Designing a helical minibinder for a copper-binding protein

The target was a copper-binding protein from Rhodobacterales. Its binding site combined a largely hydrophobic helix near the N-terminus with a more polar patch made mostly of loops.

Target sequence: MTISTRRQFLQLATGLLAAPALIRSAHAAGHVRLPVTIQNFAFAPADVELGAGDFVVFTNADGAPHTATANDGFFDSGRLNQGDSFEVRMTDAGEFTYFCQFHPNMTGVIRVT

The starting binder, 78 residues in three helices: SLVDIYRGIIGAIRREVSKKGEPKLMKLLDELTAIYVNIDETDHKIEKKGEPDKKLLKELDKFFDLFEKKAIEIIKLL

The predicted pose of the binder on its target:
């Protein structure tokens, strides 16, 4: 039964996610909210630096859909249609490379100190 | 939604594959990503049409099955 198999898959996959790192957007007074515009099939600016606790705000200005998806799974905007925005708080120091799942050659990096 | 759940699942798989850094796993993840893109695009077509379409629903179910098979393959290698 197709429905039963899908439920079994979701049950197994949910066990894999037993400790999900939910990256929630939160407004925190006094922290920087750095805009990154998605336009012309590019992230602008593509290479950004910010402090731990600051936010990156992605906005899609293209007519085509895009995502901002971290290579290491730290964040994923999901589908951003034209005008959609996605905010992520960068809580950990490090270097976070990311790409668009629809257009994998669209890449960027967030450097957190 | 079911698409959001699958997005969460590929995110978790991406985290684990990233830790291993093995070319074989990275290639399988690329294949899984391509299937996920098909899921998102087909779901979007259904949403945009605004009414049930048996052909699109059947196509979406096919991509879910492909995603599930590929995801299980990757998870077994982690």
């Amino acid at each position: 039964m197709t429905i039963s198999t899908r439920r079994q898959f979701l049950q197994l996959a949910t066990g894999l996610l037993a400790a999900p790192a939910l990256i929630r957007s939160a407004h925190a007074a006094g922290h920087v909210r750095l805009p990154v515009t998605i336009q012309n099939f590019a992230f602008a600016p593509a290479d950004v630096e910010l402090g731990a606790g600051d936010f990156v705000v992605f906005t899609n200005a293209d007519g085509a859909p895009h995502t901002a998806t971290a290579n290491d799974g730290f964040f994923d905007s999901g589908r951003l249609n034209q005008g959609d925005s996605f905010e992520v708080r960068m809580t950990d120091a490090g270097e976070f490379t990311y790409f668009c799942q629809f257009h994998p050659n669209m890449t960027g990096v967030i450097r957190v100190t | 939604s079911l698409v959001d759940i699958y997005r969460g699942i590929i995110g978790a798989i991406r985290r684990e594959v990233s830790k291993k850094g093995e070319p074989k796993l990275m290639k399988l993840l690329d294949e899984l990503t391509a299937i996920y893109v098909n899921i998102d695009e087909t779901d979007h077509k259904i949403e945009k049409k605004g009414e049930p379409d048996k052909k699109l629903l059947k196509e979406l179910d096919k991509f879910f099955d492909l995603f599930e098979k590929k995801a299980i393959e990757i998870i077994k290698l982690l």

Nobody made or assayed any of these binders, so every structure and binding outcome here is a computed prediction.

At the start, binder helices 1 and 3 surrounded target F9, while binder D65 and E68 formed salt bridges with target R6. Helix 1 also ran along the target loop from T69 to G78, and helix 2 met target R79, Q101 and F102. At each step, a script applied one or two swaps to the incumbent, the best design so far.

Step 1. In the model, D40E+E68Q appeared to compromise binding severely. Binder D40 had formed a salt bridge with target R79, and binder E68 another with target R6. One swap lengthened an acid and the other removed a charge, so either could have upset a pairing. The variant had no reliable pose to settle the matter.

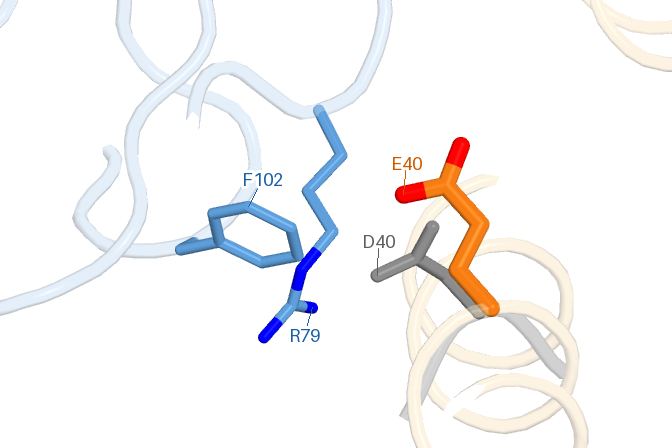
D40E overlaid on the earlier pose near target R79 and F102, with the old side chain gray, the new one orange and target residues blue. In every panel, a dashed line is a polar contact in that particular model; a bond that most other predictions lack is treated as absent in the text.

Step 2. The predicted interaction between the target and the Y36F variant suffered badly. Binder Y36, on helix 2, had rested against target Q101. The swap removed only a hydroxyl, yet the binder could no longer be placed with confidence, hinting that the ring's polar tip suited this polar patch.

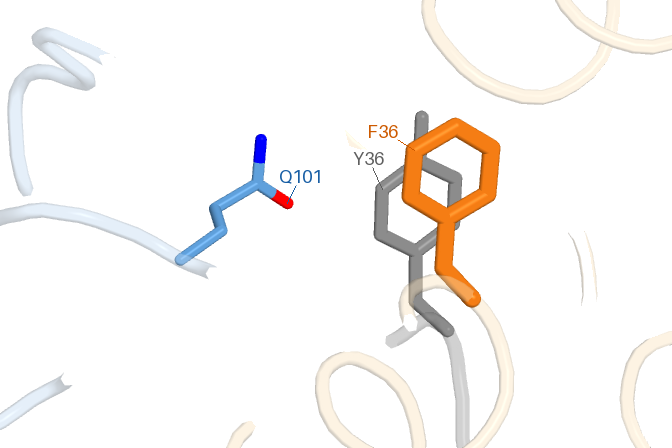
Y36F beside target Q101.

Step 3. For the G11N variant, the interface was predicted to bind far better. Glycine, on binder helix 1, had only grazed target G73, whereas asparagine packed against target D76 and hydrogen-bonded to it. A short amide apparently supplied a donor at a good distance from the acid. This variant became the incumbent.

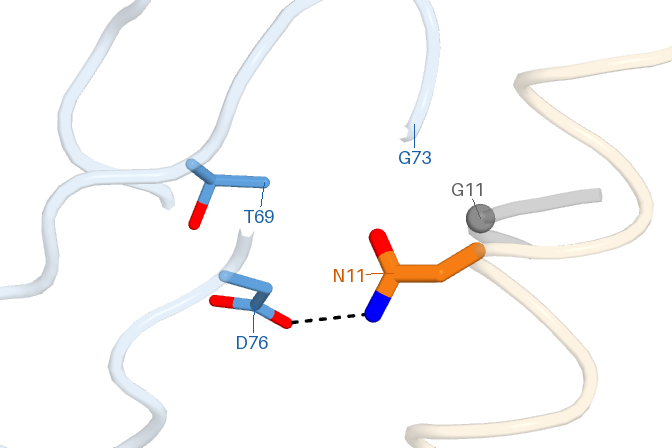
G11N with target T69, G73 and D76.

Step 4. The E68D variant's computed grip was about as tight as before. The shorter acid on helix 3 kept target F9 but lost the salt bridge to target R6. Binder D68 and D65 picked up target M1, while binder I72 and I75 let go of target Q8 and L12, respectively. Gains and losses may have cancelled, and the incumbent stayed.

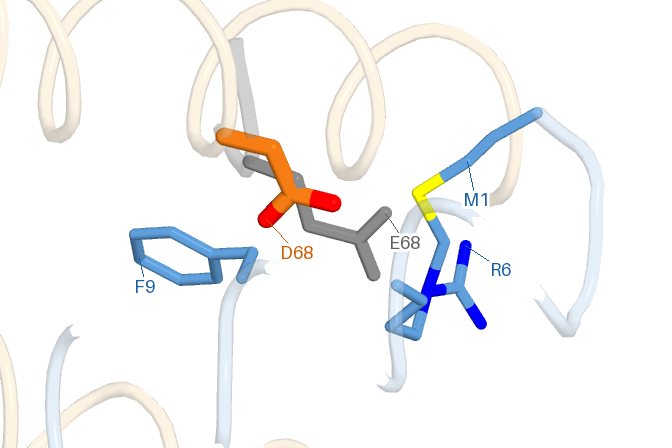
E68D with target M1, R6 and F9.

Step 5. By the calculation, R7Y greatly weakened binding. Binder R7, on helix 1, had lain against target D76 and G78 and donated a hydrogen bond to the D76 backbone. A rigid ring probably could not reproduce the reach of that flexible, positive side chain, though no dependable pose emerged to show it.

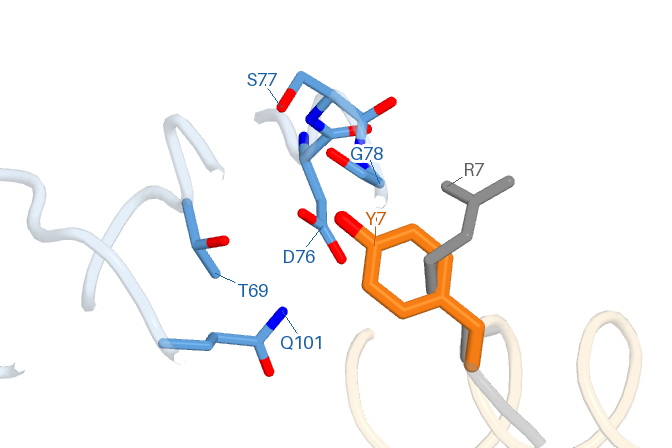
R7Y overlaid on the earlier pose near target D76, S77 and G78.

Step 6. With R14Y+I72V, the modelled interaction suffered heavily. Binder R14 had touched target T69 and hydrogen-bonded to target Q101, while binder I72 had packed against Q8, F9 and L12 of the target helix. Both halves of the interface changed at once and the pose became uncertain, so neither swap could be singled out.

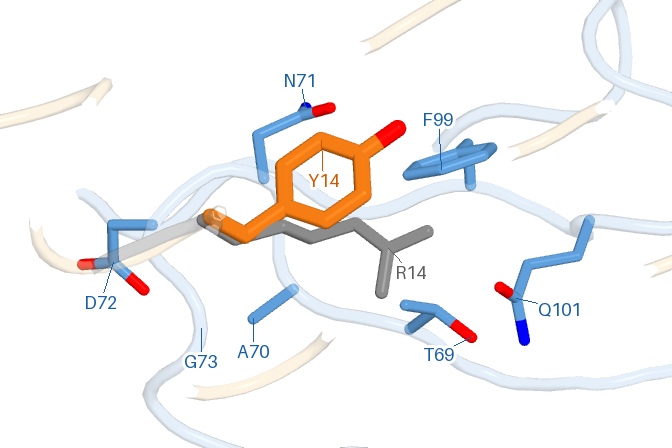
R14Y overlaid on the earlier pose near target T69, F99 and Q101.

Step 7. The R14Y+E68T interface was expected to bind far worse. Binder R14's guanidinium group was gone again, this time along with the charge that paired binder E68 with target R6. No convincing pose was found. Two large losses cast suspicion on R14Y, but it was never tried alone.

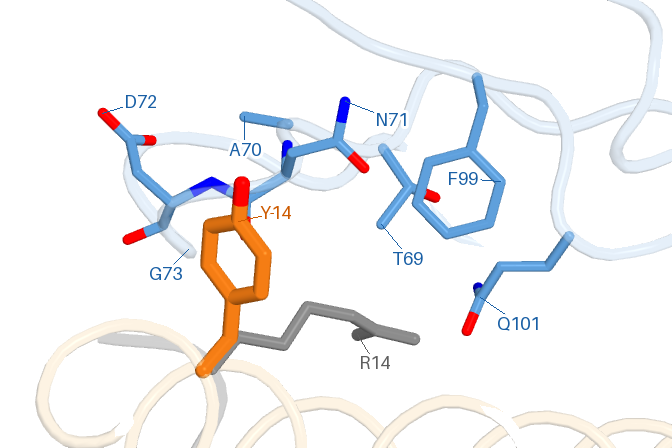
R14Y overlaid on the earlier pose beside target T69 to G73 and Q101.

Step 8. The N11Q+Y36Q variant's predicted grip was much looser. Binder Q11, one carbon longer than asparagine, hydrogen-bonded to the backbone of target G73 instead of to D76, and binder Q36 scarcely reached target Q101. Binder R7 also lost its bond to the target backbone, and binder D40 its salt bridge. Polarity without the matching shape seemed insufficient, although the swaps' effects could not be separated.

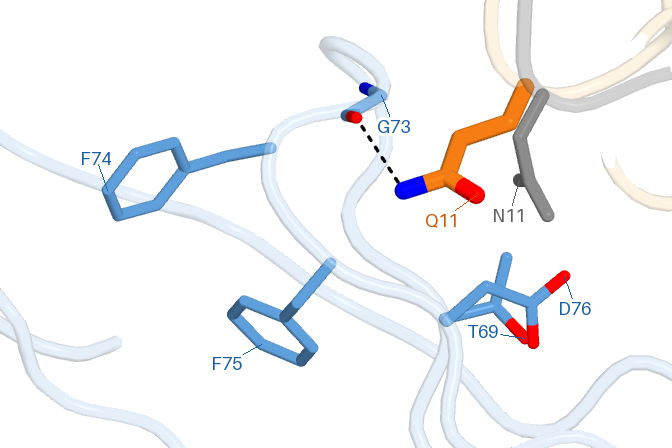
N11Q with target T69 and G73 to D76.

Step 9. According to the model, F67L+E68L compromised binding. On helix 3, binder L67 lost the contact that phenylalanine had made with target F9. Binder L68 touched target T5, R6 and F9 but could not form a salt bridge. Either loss might have outweighed the gains elsewhere, which included a salt bridge between binder R7 and target D76.

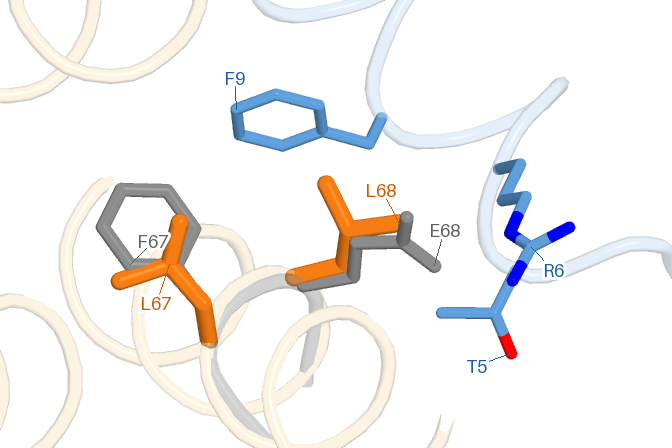
F67L+E68L with target T5, R6 and F9.

Step 10. With I9E+F64E, the computed interaction was essentially unaffected. Binder I9 had packed against target F9, A13 and L17, and binder F64 had brushed target R6. Neither glutamate held a lasting contact. The pose shifted, taking binder Y6 and F67 off target F9 and bringing binder R14 against target N71 and G73. The contacts did not explain why so much lost packing was tolerated, and the swaps were not kept.

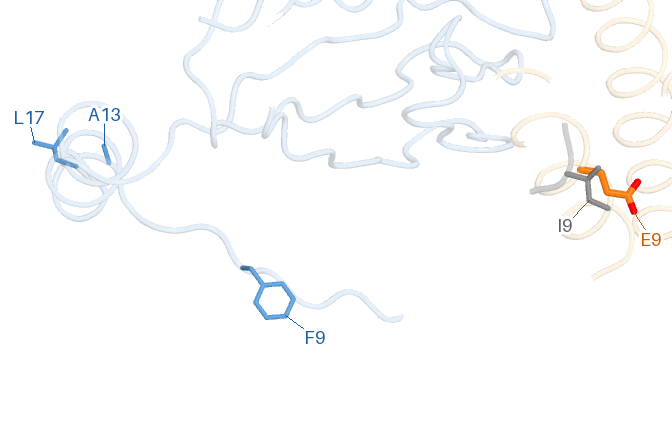
I9E with target F9, A13 and L17.

Step 11. For Y36M+V37F, the interface was predicted to bind much worse. Both helix 2 residues had touched target Q101, and binder V37 had also met target F102. Losing one ring and adding another next door may have spoiled the fit, but the pose was too uncertain to tell.

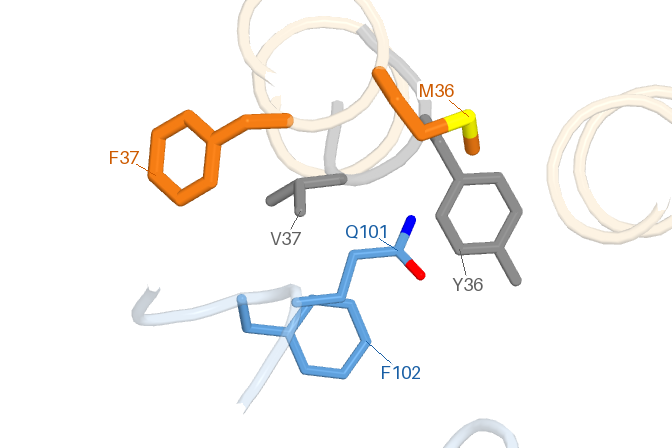
Y36M+V37F with target Q101 and F102.

Step 12. With F67L alone, the modelled grip was looser. Binder L67 again failed to hold target F9, showing that this swap from step 9 was costly by itself. Leucine is hydrophobic too, so the phenylalanine ring's reach or flat face probably mattered.

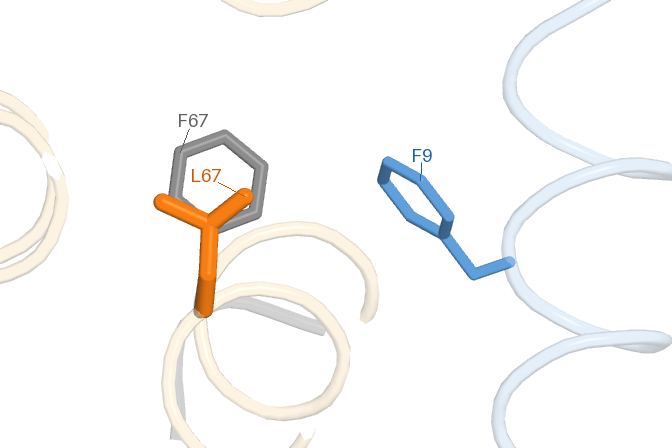
F67L beside target F9.

Step 13. In the prediction, I9V+E68D appeared neutral. Binder V9 retained target F9, A13 and L17, and this time binder D68 kept the salt bridge to target R6. Both smaller side chains seemed able to do the old jobs, and the incumbent stood.

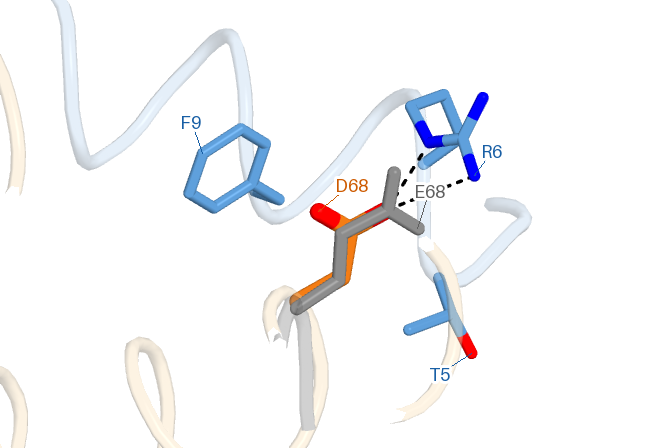
E68D with target T5, R6 and F9.

Step 14. When Y36F returned, now alongside binder N11, the predicted interaction suffered. Binder F36 made only glancing contact with target Q101, and binder R7 lost its hydrogen bond to the backbone of target D76. The penalty was milder than in step 2, perhaps because N11 helped anchor the binder, but both results favored keeping the hydroxyl.

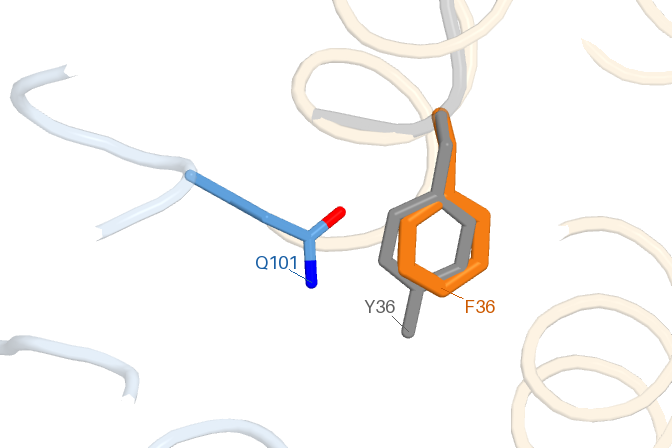
Y36F next to target Q101.

Step 15. The Y6L+N11Y interface was computed to bind far worse. Binder Y6 had leaned on target F9, and binder N11 had hydrogen-bonded to target D76. Leucine may have weakened the first contact, or bulky tyrosine may have crowded the loop. Without a trustworthy pose, both remained guesses.

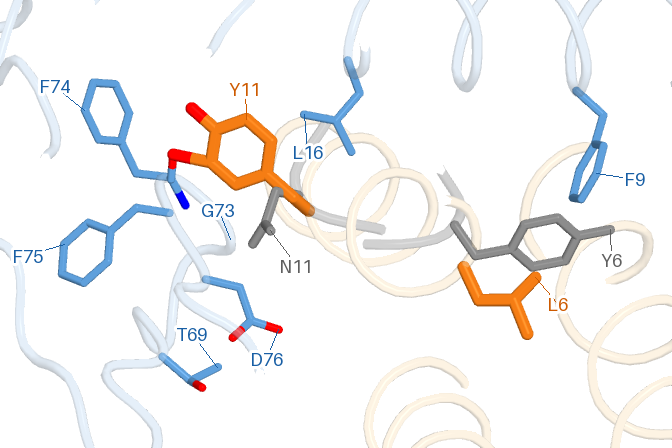
Y6L+N11Y with target F9, L16 and G73 to D76.

Step 16. The I9V+S18F variant's predicted grip was tighter. On helix 1, binder S18 had touched only target D72, while phenylalanine covered N71 as well. Binder V9 kept target F9 and A13 but lost L17. Since I9V had been part of a neutral pair in step 13, the ring's added surface was the likelier cause, though S18F was never isolated. Both swaps joined G11N in the new incumbent.

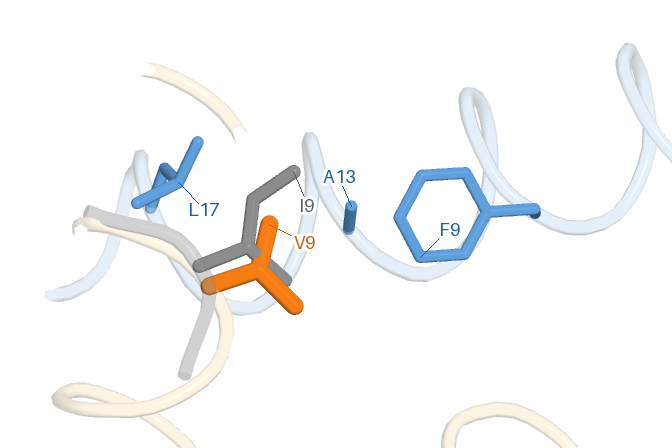
I9V with target F9, A13 and L17.

Step 17. As modelled, R7S+F18Q appeared to damage binding severely. Serine was probably too short to replace binder R7 against target D76 and G78, and glutamine removed the ring that had covered target N71 and D72. The variant could not be placed reliably, leaving each swap's share unknown.

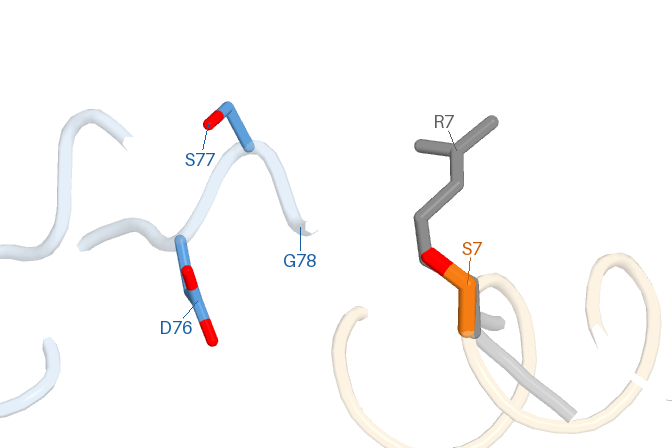
R7S overlaid on the earlier pose near target D76, S77 and G78.

Step 18. The expected interaction between the target and the F67V variant suffered. Like leucine before it, binder V67 made no consistent contact with target F9, and binder R7 also stopped packing against target D76. A smaller aliphatic side chain again seemed a poor substitute for the ring.

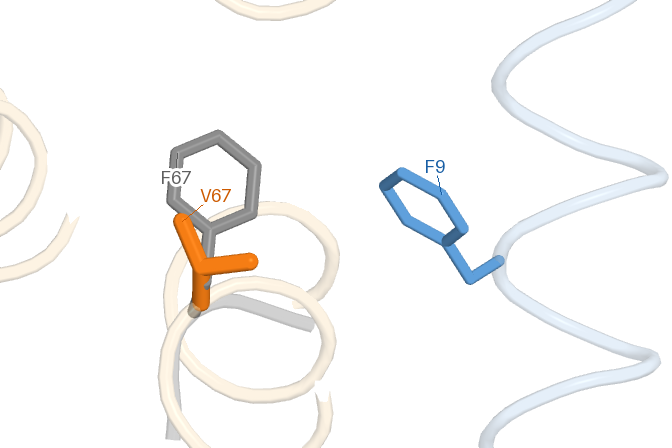
F67V beside target F9.

The best design came from step 16. It carried I9V+G11N+S18F and was predicted to bind far better than the start, with a confidently modelled interface.

Final sequence: SLVDIYRGVINAIRREVFKKGEPKLMKLLDELTAIYVNIDETDHKIEKKGEPDKKLLKELDKFFDLFEKKAIEIIKLL

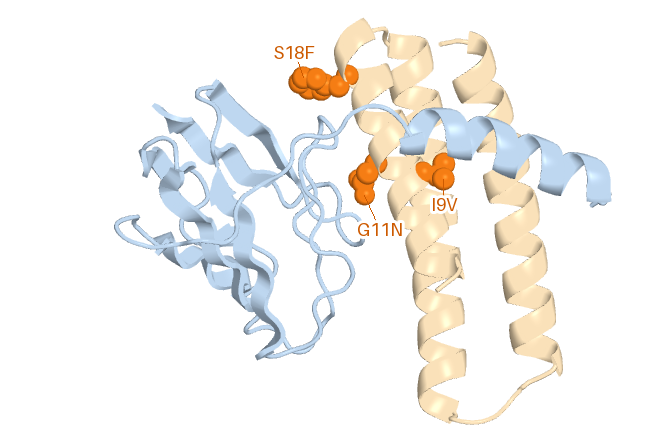
The final complex, with the target pale blue, the binder pale orange and the side chains changed from the start as orange spheres.

The predictions favored a binder that met the target helix with hydrophobic side chains. Binder Y6, V9, F67, A71 and I72 surrounded target F9, with the clearest evidence for an aromatic ring at 67, while position 9 was forgiving. Nearby, binder D61, D65 and E68 paired with target R6. Either acid served at 68, and uncharged replacements there fared worse, though always alongside another swap.

Against the loops, the predictions favored polar groups of a particular length. Binder N11 and R7 held target D76, binder R14 and Y36 met target Q101, and binder D40 paired with target R79. A broad side chain at binder position 18 probably helped cover target N71 and D72. The clearest things to avoid were tyrosine at binder position 7, loss of the hydroxyl at 36, and leucine or valine at 67. Paired swaps also cautioned against larger residues at binder positions 11 and 37, and tyrosine at 14.